A small helical binder for a PNPOx-like domain, one trial at a time

The target is a pyridoxamine 5'-phosphate oxidase N-terminal domain-containing protein from Bacillota, and the sequence used here may be only one domain of it. The family is named for an enzyme that makes the active form of vitamin B6.

Target sequence: MKAMIDFLYANPIGCLASIDEDGRPHLRPWRFMLEQEGKFWFCTSNTKDVFCQIQSNPAIEFCSTSQDFVTVRVSGDVIFGIDINIKRKMLAINDLVKSIYKTPDNPEFEIFYIKHGQAAMFDFKKEEEVALRCF

The binder is a minibinder of 80 residues, built mostly from helices.

Starting design: MTQEQWEKAEKMAAALIRLADEPGGKIGSKAFDIVDFHAQYPGDASAEEVYNLFKRVGIPLSYEQVEEIVKEAKEIVAAS

This is the structural model for those sequences.
């Protein structure tokens, strides 16, 4: 578990897969923001197409791969949160998030974590799964 | 792109968004166009490239304003 969290903080940039209302996949770059109390937190704007997609179908997968060919995949259902303290933390740790949203009460600023799924860590050099967490 | 390249691109986008917003660039949701540009751009953007982006998305800043913003943004990123 600690190794997976450490990996996500060292490799926060990956891709997020979502499914639209017609059942078609969409993929774009995405950033892992922070872990707190076993939850992996992300953010988005409610003005983006991906927001509409995850509202109609909450199933997503986030994937990040390191330069030494280790991969973490986090899959499950989006659960939107309203915790202002999580929003404040995101604004404090990331200049881009701060520049976009400016304050934690920005009505476009949405945060979410993942449930009903898993995070799996795989080392392609060893061809083995080195960590797994269900949630 | 590597995590380091992405982090630099994010810092550059953050600096551009903040600096363009101050002189009345009216960035708003256009912030995501700035982010998307840097997600596709493998190197440092020139003032000309940023100006063309701003014109395309409707950020009403002059070339001279953009040139100064890009210079300052690069200094901010270099210092971080």
């Amino acid at each position: 578990m600690k190794a997976m969290i450490d990996f996500l903080y060292a490799n926060p940039i990956g891709c997020l897969a979502s499914i639209d209302e017609d059942g078609r996949p969409h993929l774009r770059p995405w950033r892992f923001m922070l872990e707190q109390e076993g939850k992996f937190w992300f953010c988005t704007s409610n003005t983006k197409d991906v927001f509409c997609q995850i509202q109609s179908n909450p199933a997503i997968e986030f994937c990040s791969t390191s330069q030494d060919f280790v991969t973490v995949r986090v899959s499950g259902d989006v659960i939107f949160g309203i915790d202002i303290n999580i929003k404040r933390k995101m604004l404090a740790i990331n200049d881009l998030v701060k520049s976009i949203y400016k304050t934690p009460d920005n009505p476009e600023f949405e945060i979410f974590y993942i449930k009903h799924g898993q995070a799996a860590m795989f080392d392609f050099k060893k061809e083995e799964e080195v960590a797994l967490r269900c949630f | 792109m590597t995590q380091e390249q992405w982090e630099k691109a994010e810092k550059m986008a953050a600096a551009l968004i903040r600096l363009a917003d101050e002189p009345g660039g009216k960035i708003g949701s256009k912030a995501f166009d700035i982010v998307d540009f840097h997600a596709q751009y493998p190197g440092d953007a020139s003032a000309e490239e940023v100006y063309n982006l701003f014109k395309r998305v409707g950020i009403p800043l002059s070339y001279e304003q953009v040139e100064e913003i890009v210079k300052e943004a690069k200094e901010i990123v270099a210092a971080s």

The site on the target mixes greasy and charged surface. I13, P29, L96 and I100 supply most of the nonpolar area, while R31, K48 and K102 bring positive charge and D95 a negative one. S45, S64, T65, Q67 and S99 add polar spots. In the starting design, the binder's helix 1 covers much of this: Q3 and W6 sit near I13, E7 and E10 both pair with R31, A14 and I17 lie near S99, and D21 reaches K102. From helix 2, F32 and V35 cover the area around I100 and L96.

Everything here is computed, not measured: the structures are models, and the changes in binding reflect how favorably a structure prediction model rated each variant's interface. Each trial altered the working design, meaning the best one so far.

Trial 1 paired two substitutions in helix 1, Q3T and D21Q. With them, the binder likely ranks far below the working design, which stayed as it was. Q3 had rested against the target's N11 and I13, its side chain hydrogen bonding to the backbone of I13, and D21 had formed a salt bridge with K102. The model could not place either replacement with confidence. Threonine is shorter than glutamine, and glutamine at 21 has no charge to offer K102, so either change may have hurt.

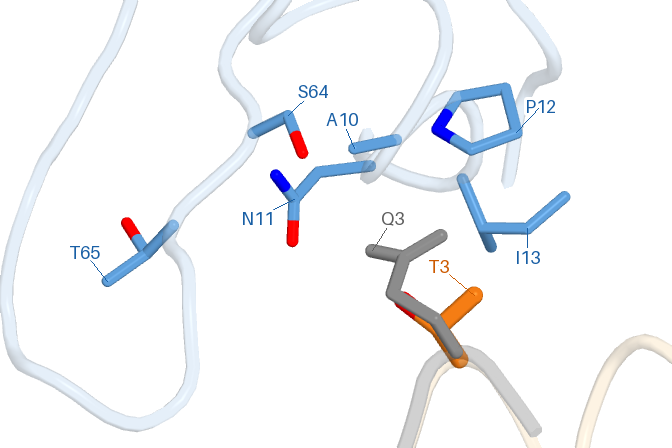
Q3T on the binder, with the old side chain in gray, the new one in orange, and target residues including N11, I13 and S64 in blue. Each close-up shows one of several predicted models, with close polar atoms joined by dashes; the text counts only contacts that most of the models share.

Trial 2 combined E10D in helix 1 with P42R in a loop. On the predictions, I'd call the pair a winner for binding the target, and both substitutions were carried forward. E10 had paired with the target's R31 and rested against L96. D10 kept both contacts and also lay against R31. Position 42 had no steady contact with the target before or after. A shorter acid that keeps its negative charge plausibly suits R31, though the trial doesn't separate the two changes.

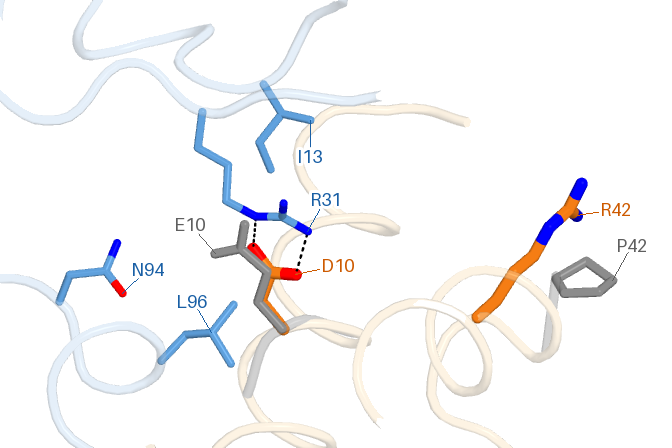
E10D and P42R, shown with target residues I13, R31, N94 and L96.

Trial 3 brought D10Y and A14I, both in helix 1. The predicted affinity conferred by this pair trails that of the working design by a wide margin, so neither was kept. D10 had been held by R31 and L96, and A14 had sat against D95 and L96. Neither new side chain got a dependable position in the model. Tyrosine can't replace the negative charge facing R31, and isoleucine is much bulkier than alanine, so charge and crowding are both reasonable suspects.

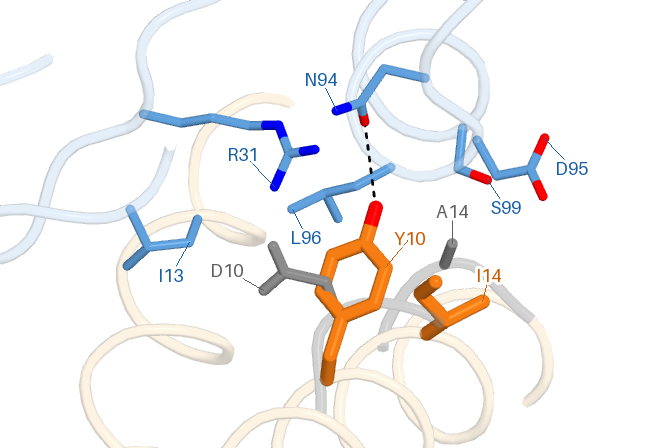
D10Y and A14I, shown with target residues including R31, D95, L96 and S99.

Trial 4 joined E7Q to D10E, again in helix 1. The model says this pair weakens the interface with the target, by a plain rather than a large step, and the working design was unchanged. E7, which no longer paired with R31 as it had at the start, only brushed I13. Q7 made equally faint contact with P12 and R31. E10 still formed the salt bridge with R31 and rested against L96. The listed contacts hardly explain the drop, though losing a negative charge near R31 may have contributed.

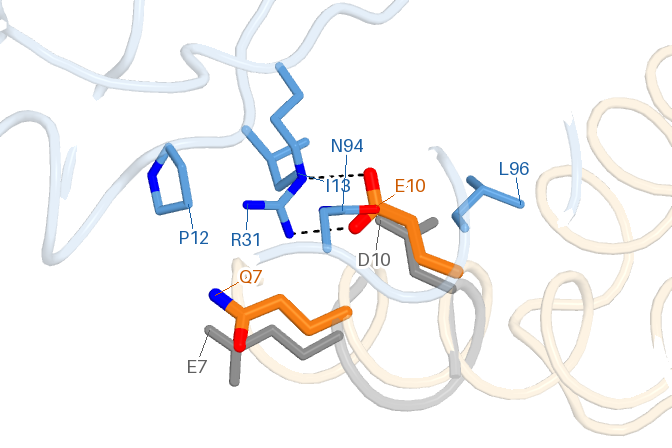
D10E and E7Q, shown with target residues including P12, I13, R31 and L96.

Trial 5 put D10M together with A14S. The double variant's predicted binding to the target falls far short of the working design's, and both substitutions were dropped. M10 still lay against L96 but lost the salt bridge with R31, which E7 took up instead. S14 kept alanine's contacts with D95 and L96, and its side chain added hydrogen bonds to S99 and to the backbone of D95; its own backbone also bonded to S99. Those extra polar contacts didn't rescue the pair, perhaps because methionine carries no charge for R31.

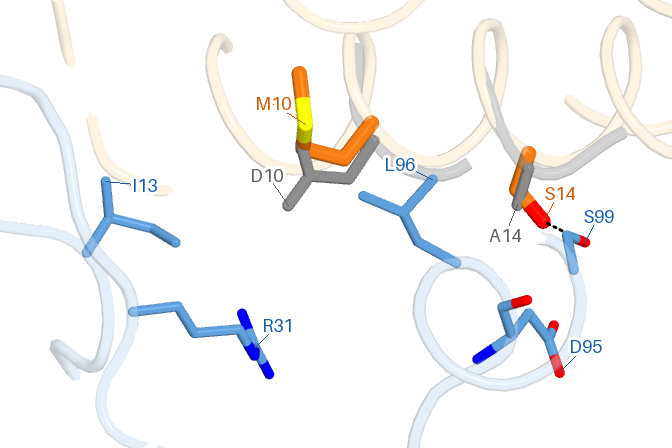
A14S and D10M, shown with target residues including R31, D95, L96 and S99.

Trial 6 made W6Y in helix 1 and A31G in helix 2. Following these changes, the binder is predicted to bind the target far more weakly, so W6 and A31 stayed. Y6 touched the same two target residues as W6 had, I13 and P29, and Q3 gained a hydrogen bond to S64. A31 had only grazed I100, and G31 had no steady contact. Tyrosine is smaller and more polar than tryptophan, so it may cover this greasy patch less well, but the glycine could also share the blame.

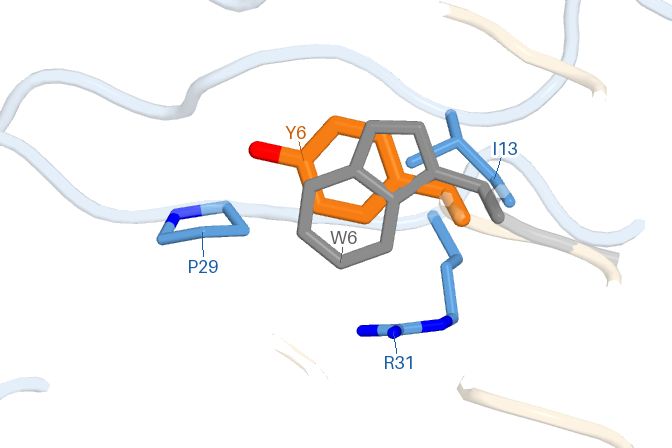
W6Y, shown with target residues I13, P29 and R31.

Trial 7 tried E7I and D10W, one helical turn apart. With both, the binder likely ranks far below the working design, which was kept. Before the change, E7 made slight contact with I13, while D10 held R31 through its salt bridge and also touched L96. The model found no trustworthy placement for I7 or W10. Together the substitutions removed two negative charges from the neighborhood of the positively charged R31, which is a likely reason for the loss.

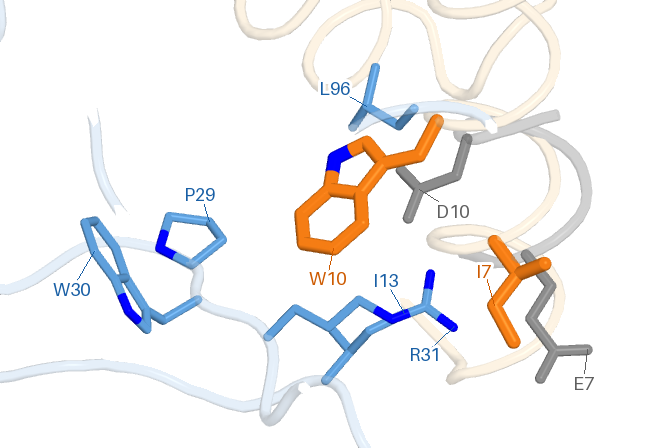
D10W and E7I, shown with target residues including I13, P29, R31 and L96.

Trial 8 coupled F32V in helix 2 with A45P in a loop. Going by the model, I'd call the pair a clear loser for binding the target, and it was not adopted. F32 had covered S45, K48 and I100, whereas V32 reached only K48. Neighbors partly filled in: A31 and V35 moved against I100, and D36 formed a salt bridge with K48, while A14 lost its contact with D95. Position 45 had no steady contact in either version. Valine is smaller than phenylalanine and not aromatic, which fits the lost coverage.

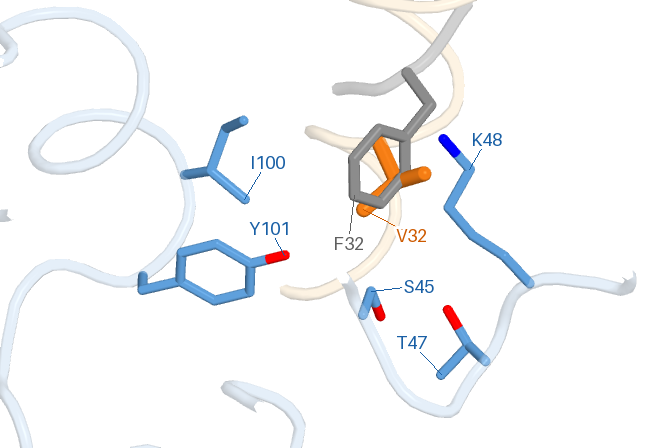
F32V, shown with target residues including S45, K48, I100 and Y101.

Trial 9 set Q3E beside D10V. The affinity that the model expects from this pair trails that of the working design by a large margin, so Q3 and D10 remained. Q3 had contacted N11 and I13 and hydrogen bonded to the backbone of I13, and D10 had paired with R31. Neither replacement settled into a reliable position. Valine offers R31 no charge at all, which probably hurt; whether the added charge at position 3 did harm of its own can't be read from this trial.

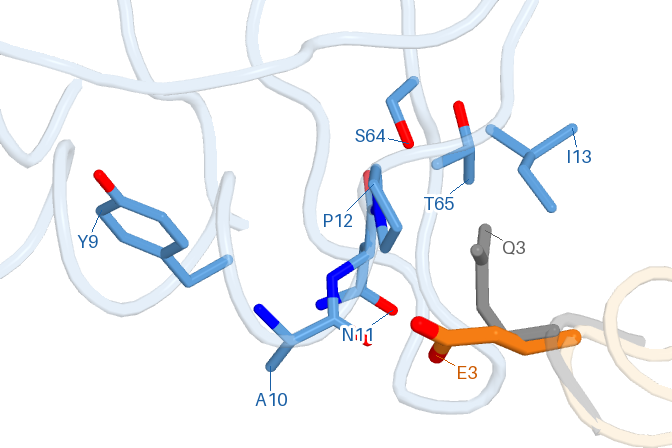
Q3E laid onto the earlier design's pose, with target residues including N11, I13, S64 and T65.

Trial 10 matched D10Q in helix 1 with V35A in helix 2. The model says this combination greatly weakens the interface with the target, and the working design stood. Q10 swapped the salt bridge with R31 for a hydrogen bond and still rested against L96, as did A35. E7 gained a salt bridge with R31 and contact with I13, and A14's backbone bonded to S99, but T2 let go of Q67. A neutral residue at 10 and a smaller one at 35 may each have cost something.

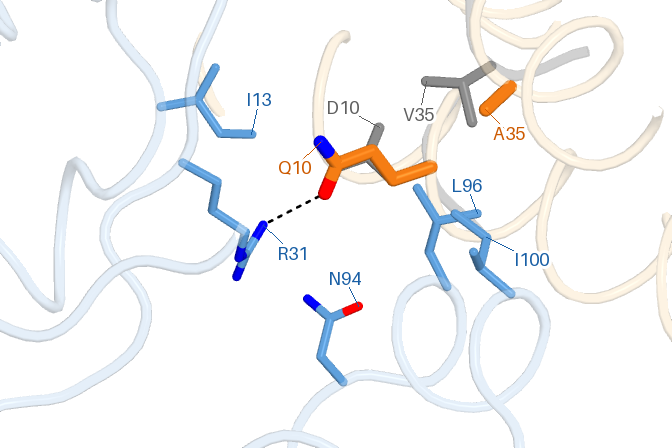
D10Q and V35A, shown with target residues including R31, L96 and I100.

Trial 11 introduced I17S and R18Q, neighbors in helix 1. The double variant's predicted binding to the target is far poorer than the working design's, so both original residues stayed. I17 had sat against S99, and R18 had made only passing contact with the same residue. The model gave no firm position for either newcomer. Serine is smaller and more polar than isoleucine, so the loss of nonpolar bulk is the likelier cause, though the trial doesn't isolate it.

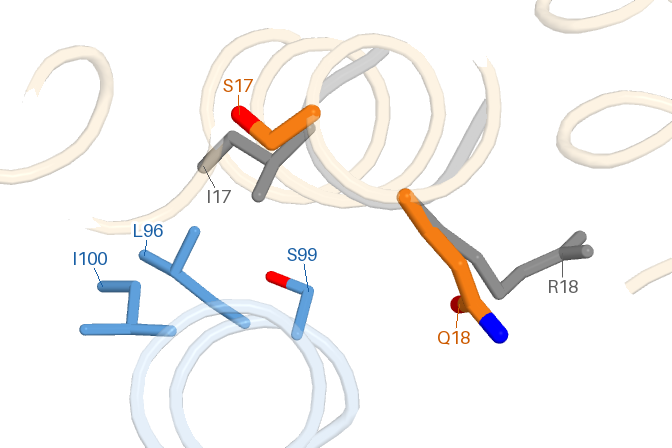
I17S and R18Q laid onto the earlier design's pose, with target residues L96, S99 and I100.

Trial 12 united D21E in helix 1 with F37L in helix 2. Following these changes, the binder is predicted to bind the target more strongly, and both became part of the working design. E21 kept the salt bridge with K102 that D21 had made, and A14's backbone gained a hydrogen bond to S99. Position 37 had no steady contact with the target in either version. Glutamate preserves the charge that K102 favors, but the contacts don't show how much each substitution contributed.

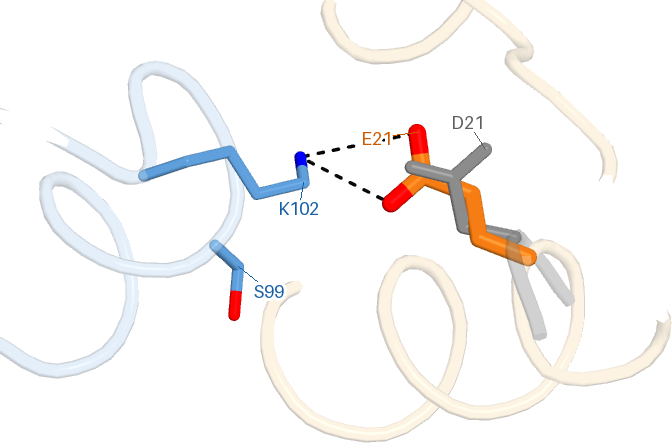
D21E, shown with target residues S99 and K102.

Trial 13 tested H38A in helix 2 with Q65E in helix 4. With both in place, the binder likely ranks far below the working design, and neither was kept. Neither original residue had a steady contact with the target, and the model could not position the replacements with any certainty. The contacts therefore don't explain the result. An effect on the binder's own fold is possible, but nothing here demonstrates it.

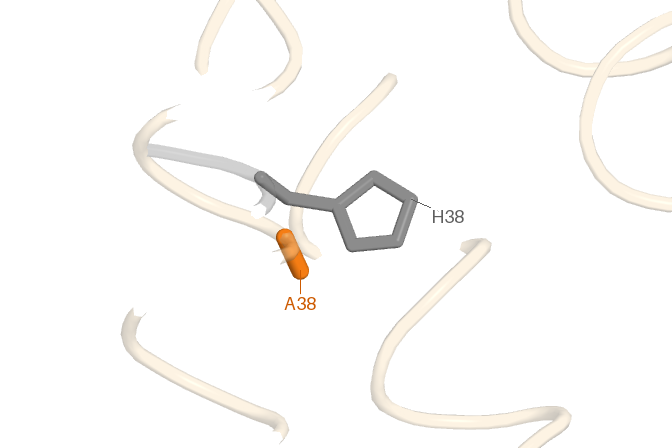
H38A laid onto the earlier design's pose, with no target residue close enough to be drawn.

Trial 14 exchanged two large aromatics through W6V and F32T. By the model's estimate, I'd call the pair a heavy loser for binding the target, and W6 and F32 were retained. W6 had lain against I13 and P29, and F32 against S45, K48 and I100. The model offered no dependable pose for V6 or T32. Both replacements are much smaller and lack an aromatic ring, so lost coverage of the nonpolar surface is a reasonable explanation.

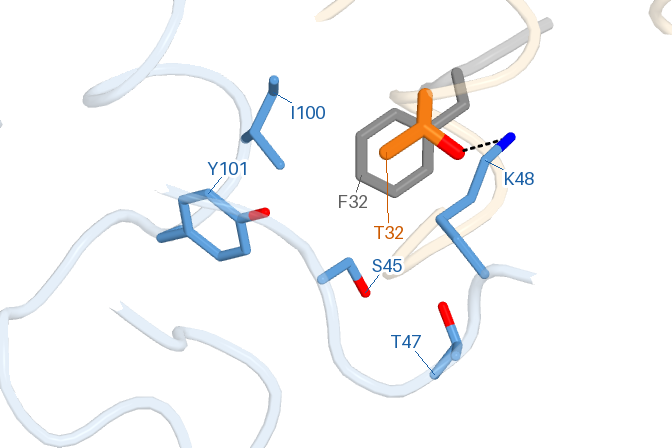
F32T, shown with target residues including S45, K48, I100 and Y101.

Trial 15 linked T2V, near the start of the chain, with E21S. The predicted affinity of the pair trails that of the working design by a large margin, so neither was taken up. T2 had made only light contact with Q67, while E21 held K102 through a salt bridge. Neither V2 nor S21 could be placed with confidence. Serine has no charge to pair with K102, which makes that loss the more obvious suspect.

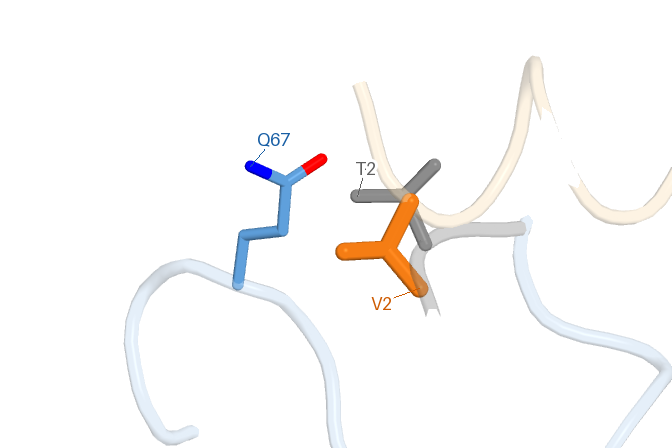
T2V laid onto the earlier design's pose, with target residue Q67.

Trial 16 brought in P23R, late in helix 1, and H38A in helix 2. The model says the pair strengthens the interface with the target, and both were carried forward. Neither position had a steady contact with the target before or after, so the contacts don't explain the gain. H38A had also appeared in trial 13, where its partner was Q65E. That makes Q65E a suspect in the earlier loss, though the change of partner and background leaves this unproven.

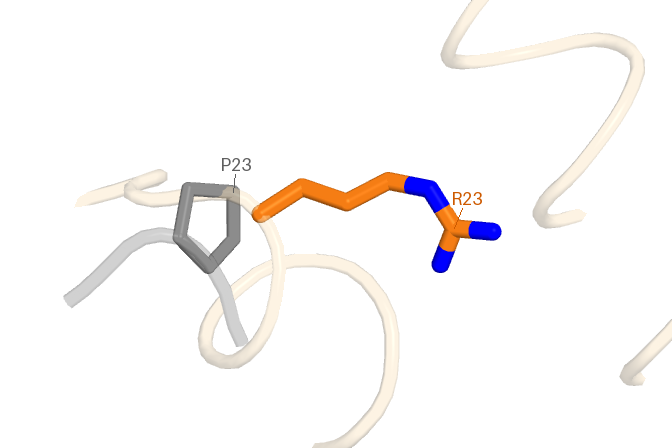
P23R, with no target residue close enough to be drawn.

That last working design is the best of the run. It carries E10D, P42R, D21E, F37L, P23R and H38A, and it is predicted to bind far better than the starting design, with a confidently modelled interface.

Final design: MTQEQWEKADKMAAALIRLAEERGGKIGSKAFDIVDLAAQYRGDASAEEVYNLFKRVGIPLSYEQVEEIVKEAKEIVAAS

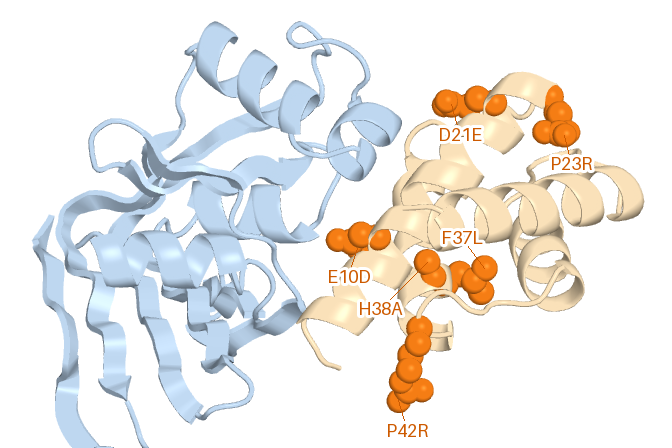
The whole final complex, with the target in pale blue, the binder in pale orange, and the side chains that differ from the start as orange spheres.

What does this target want from a binder? Above all, the predictions favor an acid at position 10, facing R31. Aspartate was in the best design, and glutamate kept the salt bridge; tyrosine, methionine, tryptophan, valine and glutamine all appeared in pairs that fell far behind. Position 21 also favors an acid, to meet K102: aspartate and glutamate both made the salt bridge, while the pairs with glutamine or serine did poorly.

For the greasy surface, the predictions favor large aromatics: tryptophan at 6 over I13 and P29, and phenylalanine at 32 over I100 and its surroundings. Isoleucine at 17 and valine at 35 look worth keeping, although each was tested only once and alongside another change. Position 14 favors small alanine, since the pairs containing isoleucine or serine both lost. Glutamine at 3 is favored for its hydrogen bond to the backbone of I13.

The changes to avoid are neutral residues opposite R31 and K102, and smaller side chains at 6 and 32. Positions away from the interface deserve attention too: 23, 37, 38 and 42 all changed in pairs that improved the prediction, without touching the target. Because every trial changed two residues at once, these are preferences to test one at a time, and only an experiment can show whether the final design binds.